The target is a DUF2513 domain-containing protein from Vibrio.

Target sequence: MKRDMALIRRLLLSIEKHPDRISGFNFENYKPEDINYHVALLIDAGLLEGDYVRSHSSSSMAPARFVITSMTWAGHEFLDNLRQEDVWNVIKTKFKDDSVATVIAVAKDLAANFAKKKLKGLMDENEP

Starting nanobody, numbered sequentially along the chain: QVQLVESGGGLVQAGDSLTLSCAASGRTSSVQAYGWFRQHPGKEREFVASIYDFDGITYYADSVKGRFTISRDDVKNMVYLQMNSLKPEDTAVYYCAALRGPGSSLKAENYNYWGQGTQVTVSS

Backbone model:
């Protein structure tokens, strides 16, 4: 199953807003197996706290069941960068096929770079 | 602990436009999506439109696509339904609803909070 960064961002945004344990998602444009695959990927990447179970009677890579108990510190840091419109626009167009680990690093660097450009612009406006 | 209050319903002619408003208050920070549902006489509530709060993605019933638009004002904490090219079959009680959980925004059974409804009547 191919990684979908738009689905990852959407999952993290939804999980952040949900105060309780989550054992299922149903997003209208995504198949349940794609959702479950990405939940497992995020748990394995250390961005979510939770567990998942694969079906023994299926050759599917997607888990049959999962539970999410919380978003990790790393998950929150990643989401805080990924939610920024300027960062997300670069990720979705230029890094859509990269690994989650690469996208985490790039999102952090982009957020820092955009913050530095914004600060420099403000300082230059005050120069004589 | 979300309160929803609809307004803007009324009697209009076929082909007219009407804007429904929904004021949301209370603990709205955990709301995943807002939806509009409608109930024809003697029928169950049916899905009209939904908008996810965290990313603004919208969905529409096939019967209203191209005619209705759902939108959200985060500052005023309002949800709107713009209804254009109204037809007699759009006559119903319209309900605003809020979804807290990660279930589908298309299903009324997943919604946790409901307004009292506003009547829309479209005469031919």
């Amino acid at each position: 199953m191919k990684r979908d960064m738009a689905l990852i961002r959407r999952l993290l945004l939804s999980i952040e807003k949900h105060p309780d344990r989550i054992s299922g998602f149903n997003f209208e444009n995504y198949k349940p197996e794609d959702i479950n695959y990405h939940v497992a990927l995020l748990i394995d990447a250390g961005l979510l706290e939770g567990d998942y179970v694969r079906s023994h009677s299926s050759s599917s890579m997607a888990p049959a069941r999962f539970v999410i108990t919380s978003m990790t510190w790393a998950g929150h840091e990643f989401l805080d960068n990924l939610r920024q419109e300027d960062v997300w626009n670069v990720i979705k167009t230029k890094f859509k096929d990269d690994s989650v680990a690469t996208v985490i690093a790039v999102a952090k660097d982009l957020a820092a770079n955009f913050a530095k450009k914004k600060l420099k612009g403000l300082m230059d406006e005050n120069e004589p | 602990q979300v309160q929803l209050v609809e307004s803007g319903g009324g009697l209009v002619q076929a082909g007219d436009s009407l804007t429904l408003s929904c004021a949301a208050s209370g603990r709205t920070s955990s709301v995943q999506a807002y939806g509009w549902f409608r109930q024809h006489p003697g029928k169950e509530r049916e899905f009209v439109a939904s908008i996810y709060d965290f990313d603004g993605i919208t969905y529409y019933a096939d019967s209203v696509k191209g005619r209705f638009t759902i939108s959200r004002d985060d500052v005023k904490n309002m949800v709107y339904l713009q209804m254009n090219s109204l037809k007699p079959e759009d006559t119903a009680v319209y309900y605003c609803a809020a979804l807290r959980g990660p279930g589908s925004s298309l299903k009324a059974e997943n919604y946790n909070y409901w307004g009292q409804g506003t009547q829309v009547t479209v005469s031919s």

All structures and binding changes here are computed predictions, not experimental observations.

## Variant 1: position 52

The edit is Y to R at position 52, in CDR2, where the tyrosine lies against target F27 and E28 and hydrogen bonds to E28. In silico, affinity falls sharply relative to the starting design, our first parent sequence. The model no longer places the nanobody reliably. Arginine might seem a natural partner for E28, but it probably cannot replace the ring's flat packing surface, and it brings positive charge near target R10.

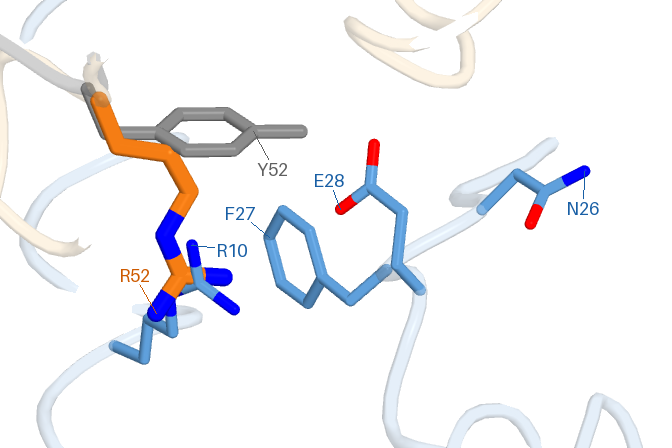
Y to R at position 52, overlaid on the parent's pose near target R10, F27 and E28, with the old side chain gray, the new one orange and target residues blue. Here and below, any dashes link polar atoms that lie close in one sampled model; the discussion ignores those that don't recur across predictions.

## Variant 2: position 105

In CDR3, S to A at position 105 changes a serine that hydrogen bonds to target E28 through both backbone and side chain. The prediction is no change from the parent sequence, which stays. Alanine only grazes E28, while binder F54 picks up contact with target F27. The hydroxyl appears dispensable, perhaps because other binder residues also engage E28.

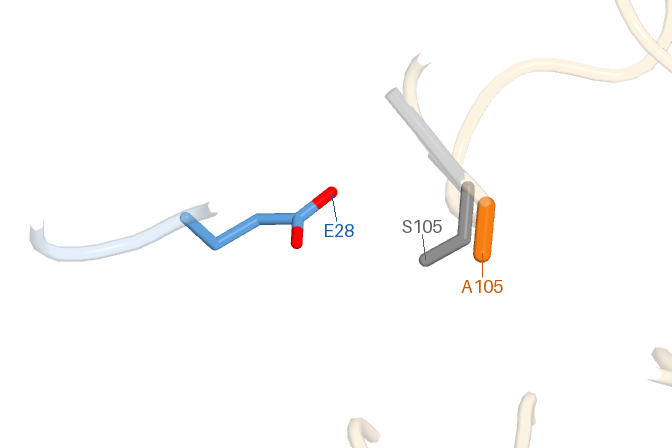
S to A at position 105, beside target E28.

## Variant 3: positions 57, 100 and 103

This variant combines I to V at position 57, R to Y at position 100 and G to R at position 103. I57 rests on target R10, R100 forms a salt bridge with target D20, and G103 brushes target N26. It behaves in the model as a binder equivalent to the parent sequence, and is not kept. V57 still covers R10, while Y100 and R103 only skim target H18 and N26, respectively. The D20 salt bridge looks expendable, though the edits could offset one another.

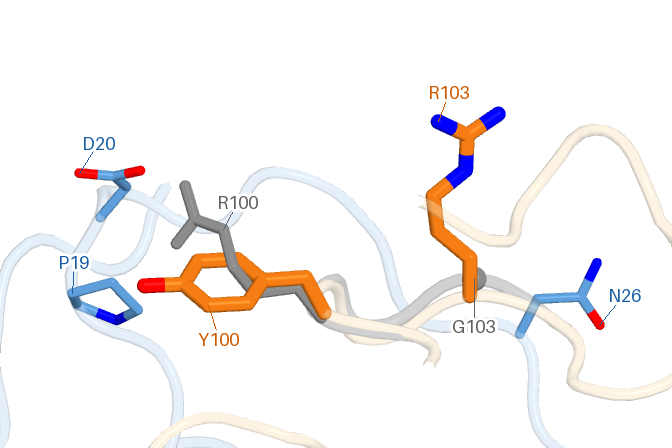
R to Y at position 100 and G to R at position 103, with target P19, D20 and N26.

## Variant 4: positions 52, 53 and 102

The edits are Y to R at position 52, D to Y at position 53 and P to V at position 102. On the target, Y52 contacts F27 and E28, D53 pairs with K17, and P102 lies against G24 and F25 while bonding to N26 backbone to backbone. Against this target, the variant is predicted to be a far worse binder than the parent sequence. Its pose is uncertain. The position 52 edit does comparable damage alone, so we learn little about the other two.

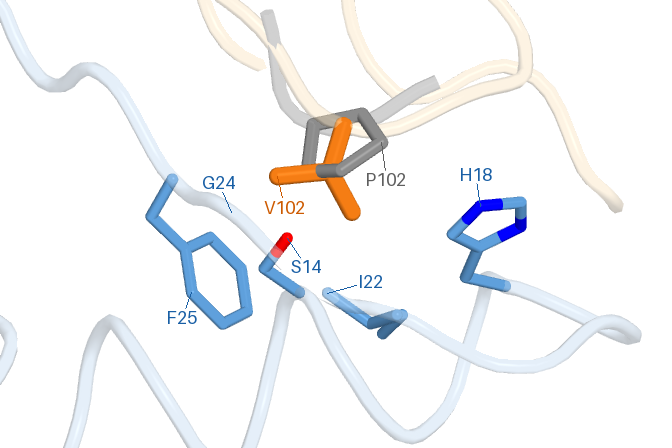
P to V at position 102, overlaid on the parent's pose near target H18, I22, G24 and F25.

## Variant 5: position 55

D to Y at position 55 replaces the CDR2 aspartate that forms a salt bridge with R10 on the target helix. Computed affinity declines steeply from that of the parent sequence. No dependable pose emerges. Losing the negative charge opposite R10 is a likely cause, though tyrosine's bulk could also contribute.

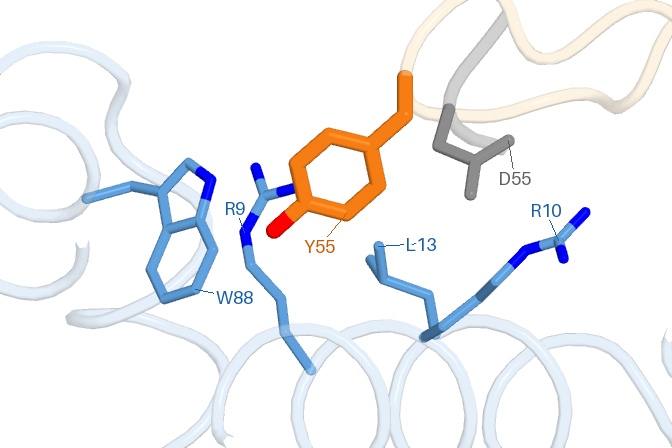
D to Y at position 55, overlaid on the parent's pose near target R9, R10, L13 and W88.

## Variant 6: positions 52, 57 and 59

CDR2 receives Y to F at position 52, I to F at position 57 and Y to M at position 59. Both tyrosines lie against target E28; Y52 also touches F27 and hydrogen bonds to E28, while Y59 bonds to target R10 and N29. I57 leans on R10. The modelled result is a large regression from the parent sequence, with no settled pose. Losing both hydroxyls may strip this charged patch of partners, or F57 may crowd it; the effects cannot be separated.

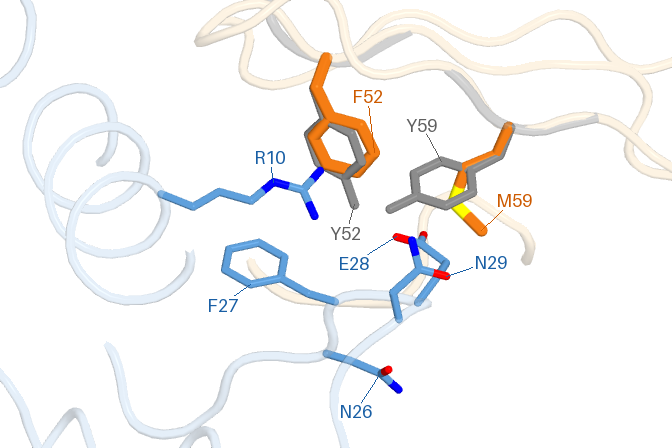
Y to F at position 52 and Y to M at position 59, overlaid on the parent's pose near target R10, F27, E28 and N29.

## Variant 7: position 31

In CDR1, V to T at position 31 alters a residue in only glancing contact with target K17. The variant is expected to bind about as well as the parent sequence, which remains in place. Threonine is just as distant from K17, and a similarly sized residue at the rim presumably changes little.

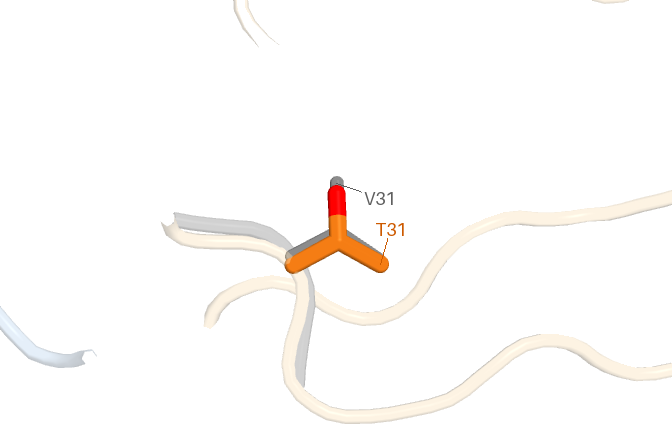
V to T at position 31, with no target residue near enough to draw.

## Variant 8: position 106

The edit is L to T at position 106, where the CDR3 leucine sits against target E28. The model makes this variant a better binder than the parent sequence, and it becomes the new parent. T106 keeps the contact and adds a backbone hydrogen bond to E28. A smaller, polar side chain plausibly suits the carboxylate and lets the main chain approach it.

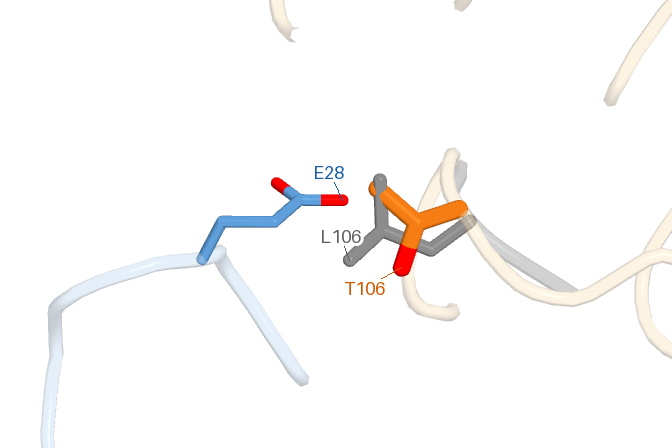
L to T at position 106, beside target E28.

## Variant 9: position 55

D to N at position 55 swaps the acid paired with target R10 for its amide. In silico, affinity drops far below that of the parent sequence. Again the model cannot settle on a pose. Asparagine is nearly the same size as aspartate, so taken with the tyrosine result, this points to charge as the requirement.

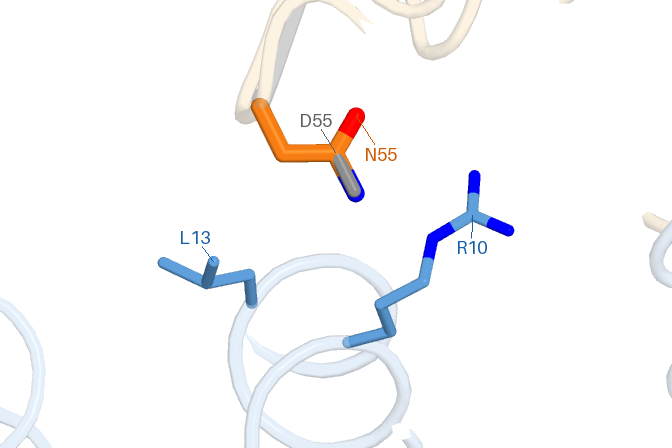
D to N at position 55, overlaid on the parent's pose near target R10 and L13.

## Variant 10: positions 32, 103 and 106

Here we have Q to L at position 32, G to L at position 103 and T to R at position 106. Q32 rests on target S14, hydrogen bonding to its backbone and side chain; G103 skims target N26, and T106 engages target E28. The prediction is a severe regression from the parent sequence, with an unreliable pose. Leucine cannot reproduce glutamine's hydrogen bonds, but the larger CDR3 residues could equally be responsible.

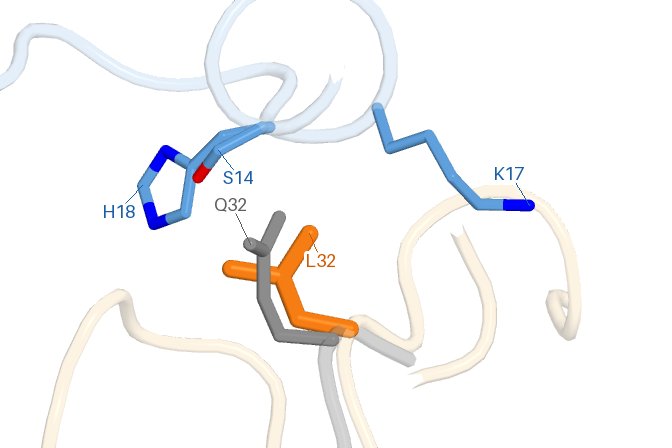
Q to L at position 32, with target S14, K17 and H18.

## Variant 11: positions 31, 100 and 105

The edits are V to I at position 31, R to G at position 100 and S to A at position 105. V31 grazes target K17, and S105 bonds to target E28. In this parent, R100 makes a backbone hydrogen bond to target H18, lies against P19 and pairs with D20. The variant behaves computationally as an improved binder, and all three edits enter the parent sequence.

I31 stays peripheral, G100 only brushes H18, and A105 keeps the backbone bond to E28. Binder S30 now meets target P19 and binder Y52 meets target R10, while P102 loses its backbone bond to target N26. Removing the long arginine may let the loops reseat, but no single edit can be credited.

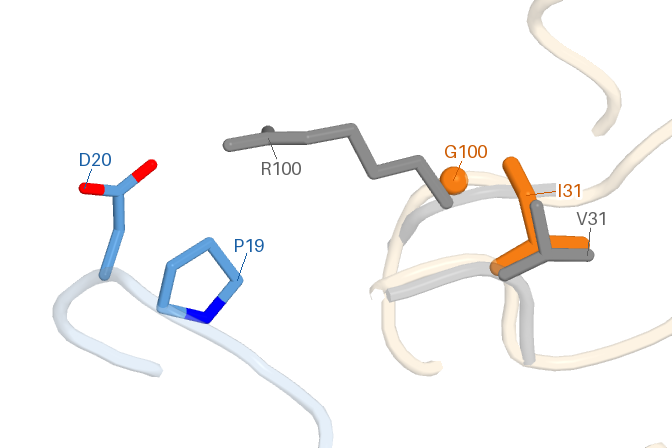
R to G at position 100 and V to I at position 31, with target P19 and D20.

## Variant 12: positions 31, 32 and 106

This variant carries I to T at position 31, Q to L at position 32 and T to R at position 106. The original residues, respectively, skim target K17, hydrogen bond to target S14 and engage target E28. It is predicted to be a much worse binder than the parent sequence, and its placement is uncertain. T31 was tolerated earlier, so suspicion falls on L32, R106 or both, the pair shared with variant 10.

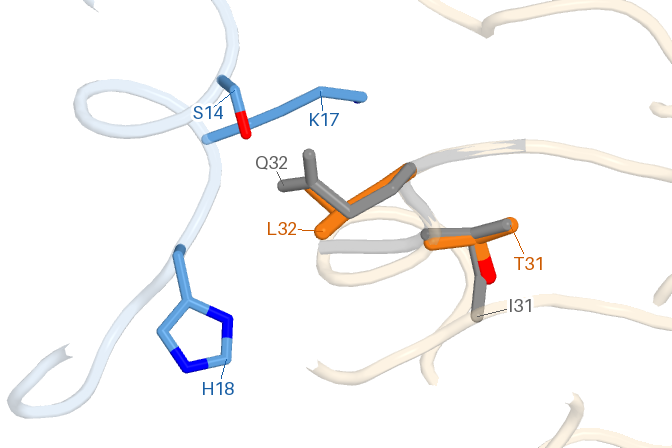
Q to L at position 32 and I to T at position 31, overlaid on the parent's pose near target S14, K17 and H18.

## Variant 13: position 102

P to I at position 102 changes a CDR3 proline that now nestles among target H18, I22 and F25. Computed affinity is on par with the parent sequence, so proline stays. Isoleucine touches the same residues, although binder S104 loses its backbone bond to target N26. This patch seems to ask for nonpolar contact more than for proline's ring specifically.

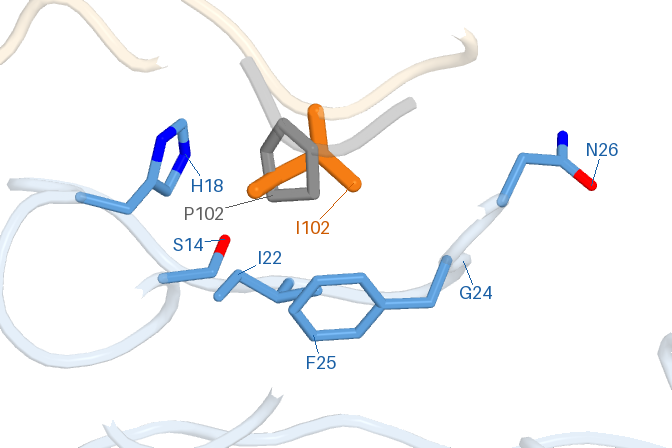
P to I at position 102, with target H18, I22, F25 and N26.

## Variant 14: positions 32, 57 and 106

The edits are Q to H at position 32, I to W at position 57 and T to N at position 106, whose original residues contact target S14, R10 and E28, respectively. The model reports a large step down from the parent sequence and finds no trustworthy pose. Histidine may miss glutamine's bonding geometry and tryptophan may be too big, but neither is tested alone, nor is the asparagine.

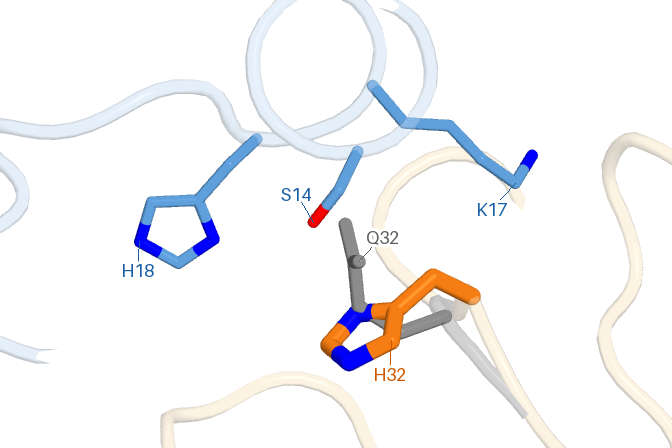
Q to H at position 32, overlaid on the parent's pose near target S14, K17 and H18.

## Variant 15: position 54

F to D at position 54 replaces the CDR2 ring that lies across target R10, L13, S14, K17 and F27. The variant is modelled as a badly compromised binder beside the parent sequence. It has no well-defined pose. Despite the basic residues nearby, this site probably needs a hydrophobe to cover L13, F27 and the aliphatic stems of R10 and K17.

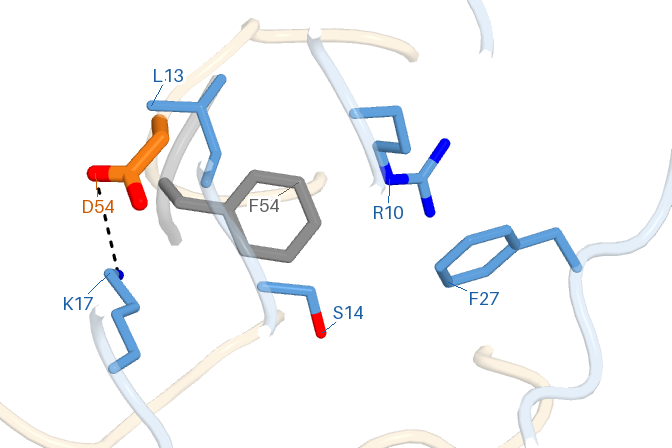
F to D at position 54, with target R10, L13, S14, K17 and F27.

## Variant 16: positions 30, 102 and 103

This variant joins S to L at position 30, P to S at position 102 and G to Y at position 103. On the target, S30 touches P19, P102 sits among H18, I22 and F25, and G103 grazes N26. Predicted binding is far weaker than for the parent sequence, and the pose is unresolved. Serine would offer less nonpolar surface than proline or isoleucine, though either bulky substitution could also interfere.

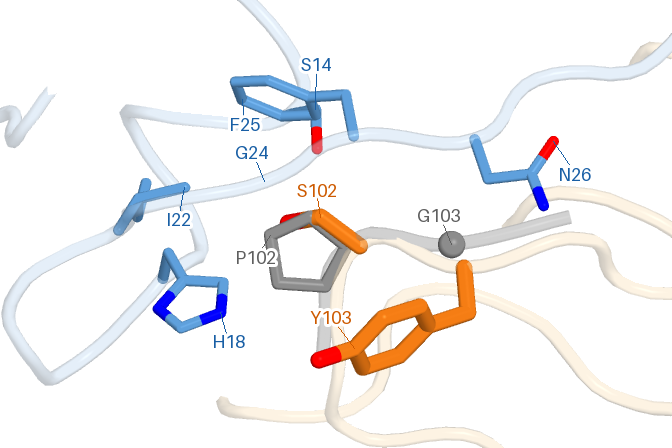
P to S at position 102 and G to Y at position 103, with target H18, I22, F25 and N26.

## Variant 17: positions 29, 55 and 104

The edits are S to N at position 29, D to E at position 55 and S to D at position 104. S29 makes a backbone hydrogen bond to target K17, D55 pairs with target R10, and S104 bonds to target E28 and the N26 backbone. In silico, affinity falls well below that of the parent sequence, leaving no credible pose. D104 could repel E28, and E55 keeps the charge but may overreach; the cause remains open.

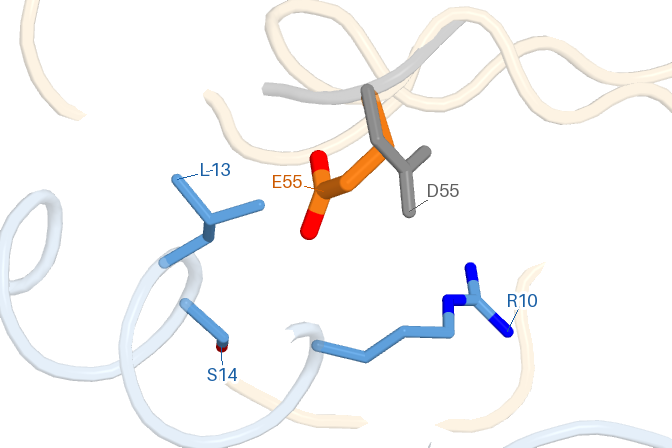
D to E at position 55, overlaid on the parent's pose near target R10, L13 and S14.

## Variant 18: positions 30, 101 and 107

Here the edits are S to Q at position 30, G to R at position 101 and K to P at position 107. S30 touches target P19, G101 skims target H18, and K107 makes no lasting target contact. The prediction is an improvement on the parent sequence, and all three are kept. Q30 stays against P19, R101 now lies against H18, and P107 remains off the interface, while T106 packs less closely with target E28. Fuller coverage of H18 or a stiffer CDR3 might explain the gain, but neither is isolated.

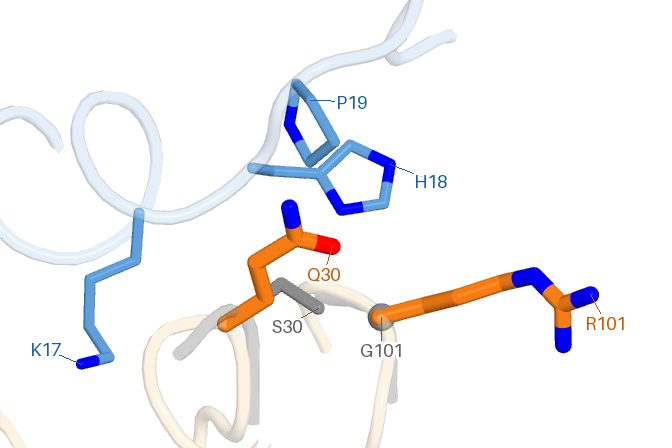
S to Q at position 30 and G to R at position 101, with target K17, H18 and P19.

## What the target wants

Variant 18 is the best design overall, with a confidently modelled interface and predicted binding far better than the start. It carries Q30, I31, G100, R101, A105, T106 and P107.

Final sequence: QVQLVESGGGLVQAGDSLTLSCAASGRTSQIQAYGWFRQHPGKEREFVASIYDFDGITYYADSVKGRFTISRDDVKNMVYLQMNSLKPEDTAVYYCAALGRPGSATPAENYNYWGQGTQVTVSS

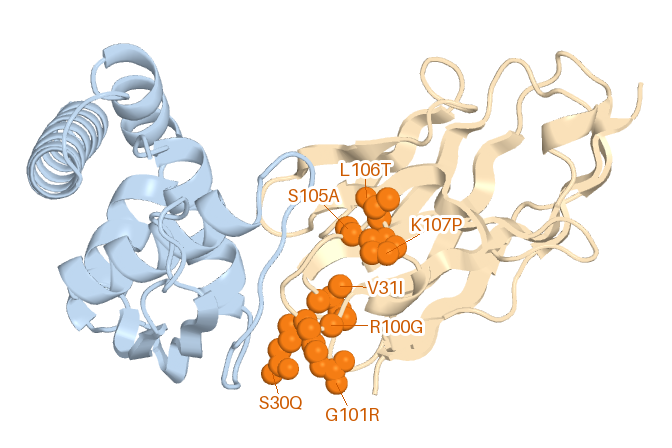
The final complex, with the target pale blue, the binder pale orange and side chains that differ from the start as orange spheres.

Against the target helix, the predictions favor a large hydrophobe at binder position 54 and a negative charge at 55, facing R10. Binder Q32 bonding to S14 and D53 pairing with K17 are sensible to keep, though neither is tested alone.

Along the target loop, they favor tyrosine at binder position 52 against F27 and E28, proline or isoleucine at 102, and small residues at 104 to 106 that bond to E28, with threonine preferred over leucine at 106. Binder Y59 supports this patch, also bonding to target R10. There appears to be freedom at binder positions 30, 31, 100, 101 and 107, and the salt bridge to target D20 is unnecessary in the model.

The clearest things to avoid are neutralizing D55 and trading the rings at 52 or 54 for charges, however complementary those look. Large aromatics at 57, leucine at 32 and arginine at 106 are also suspect, but only on the evidence of combined edits.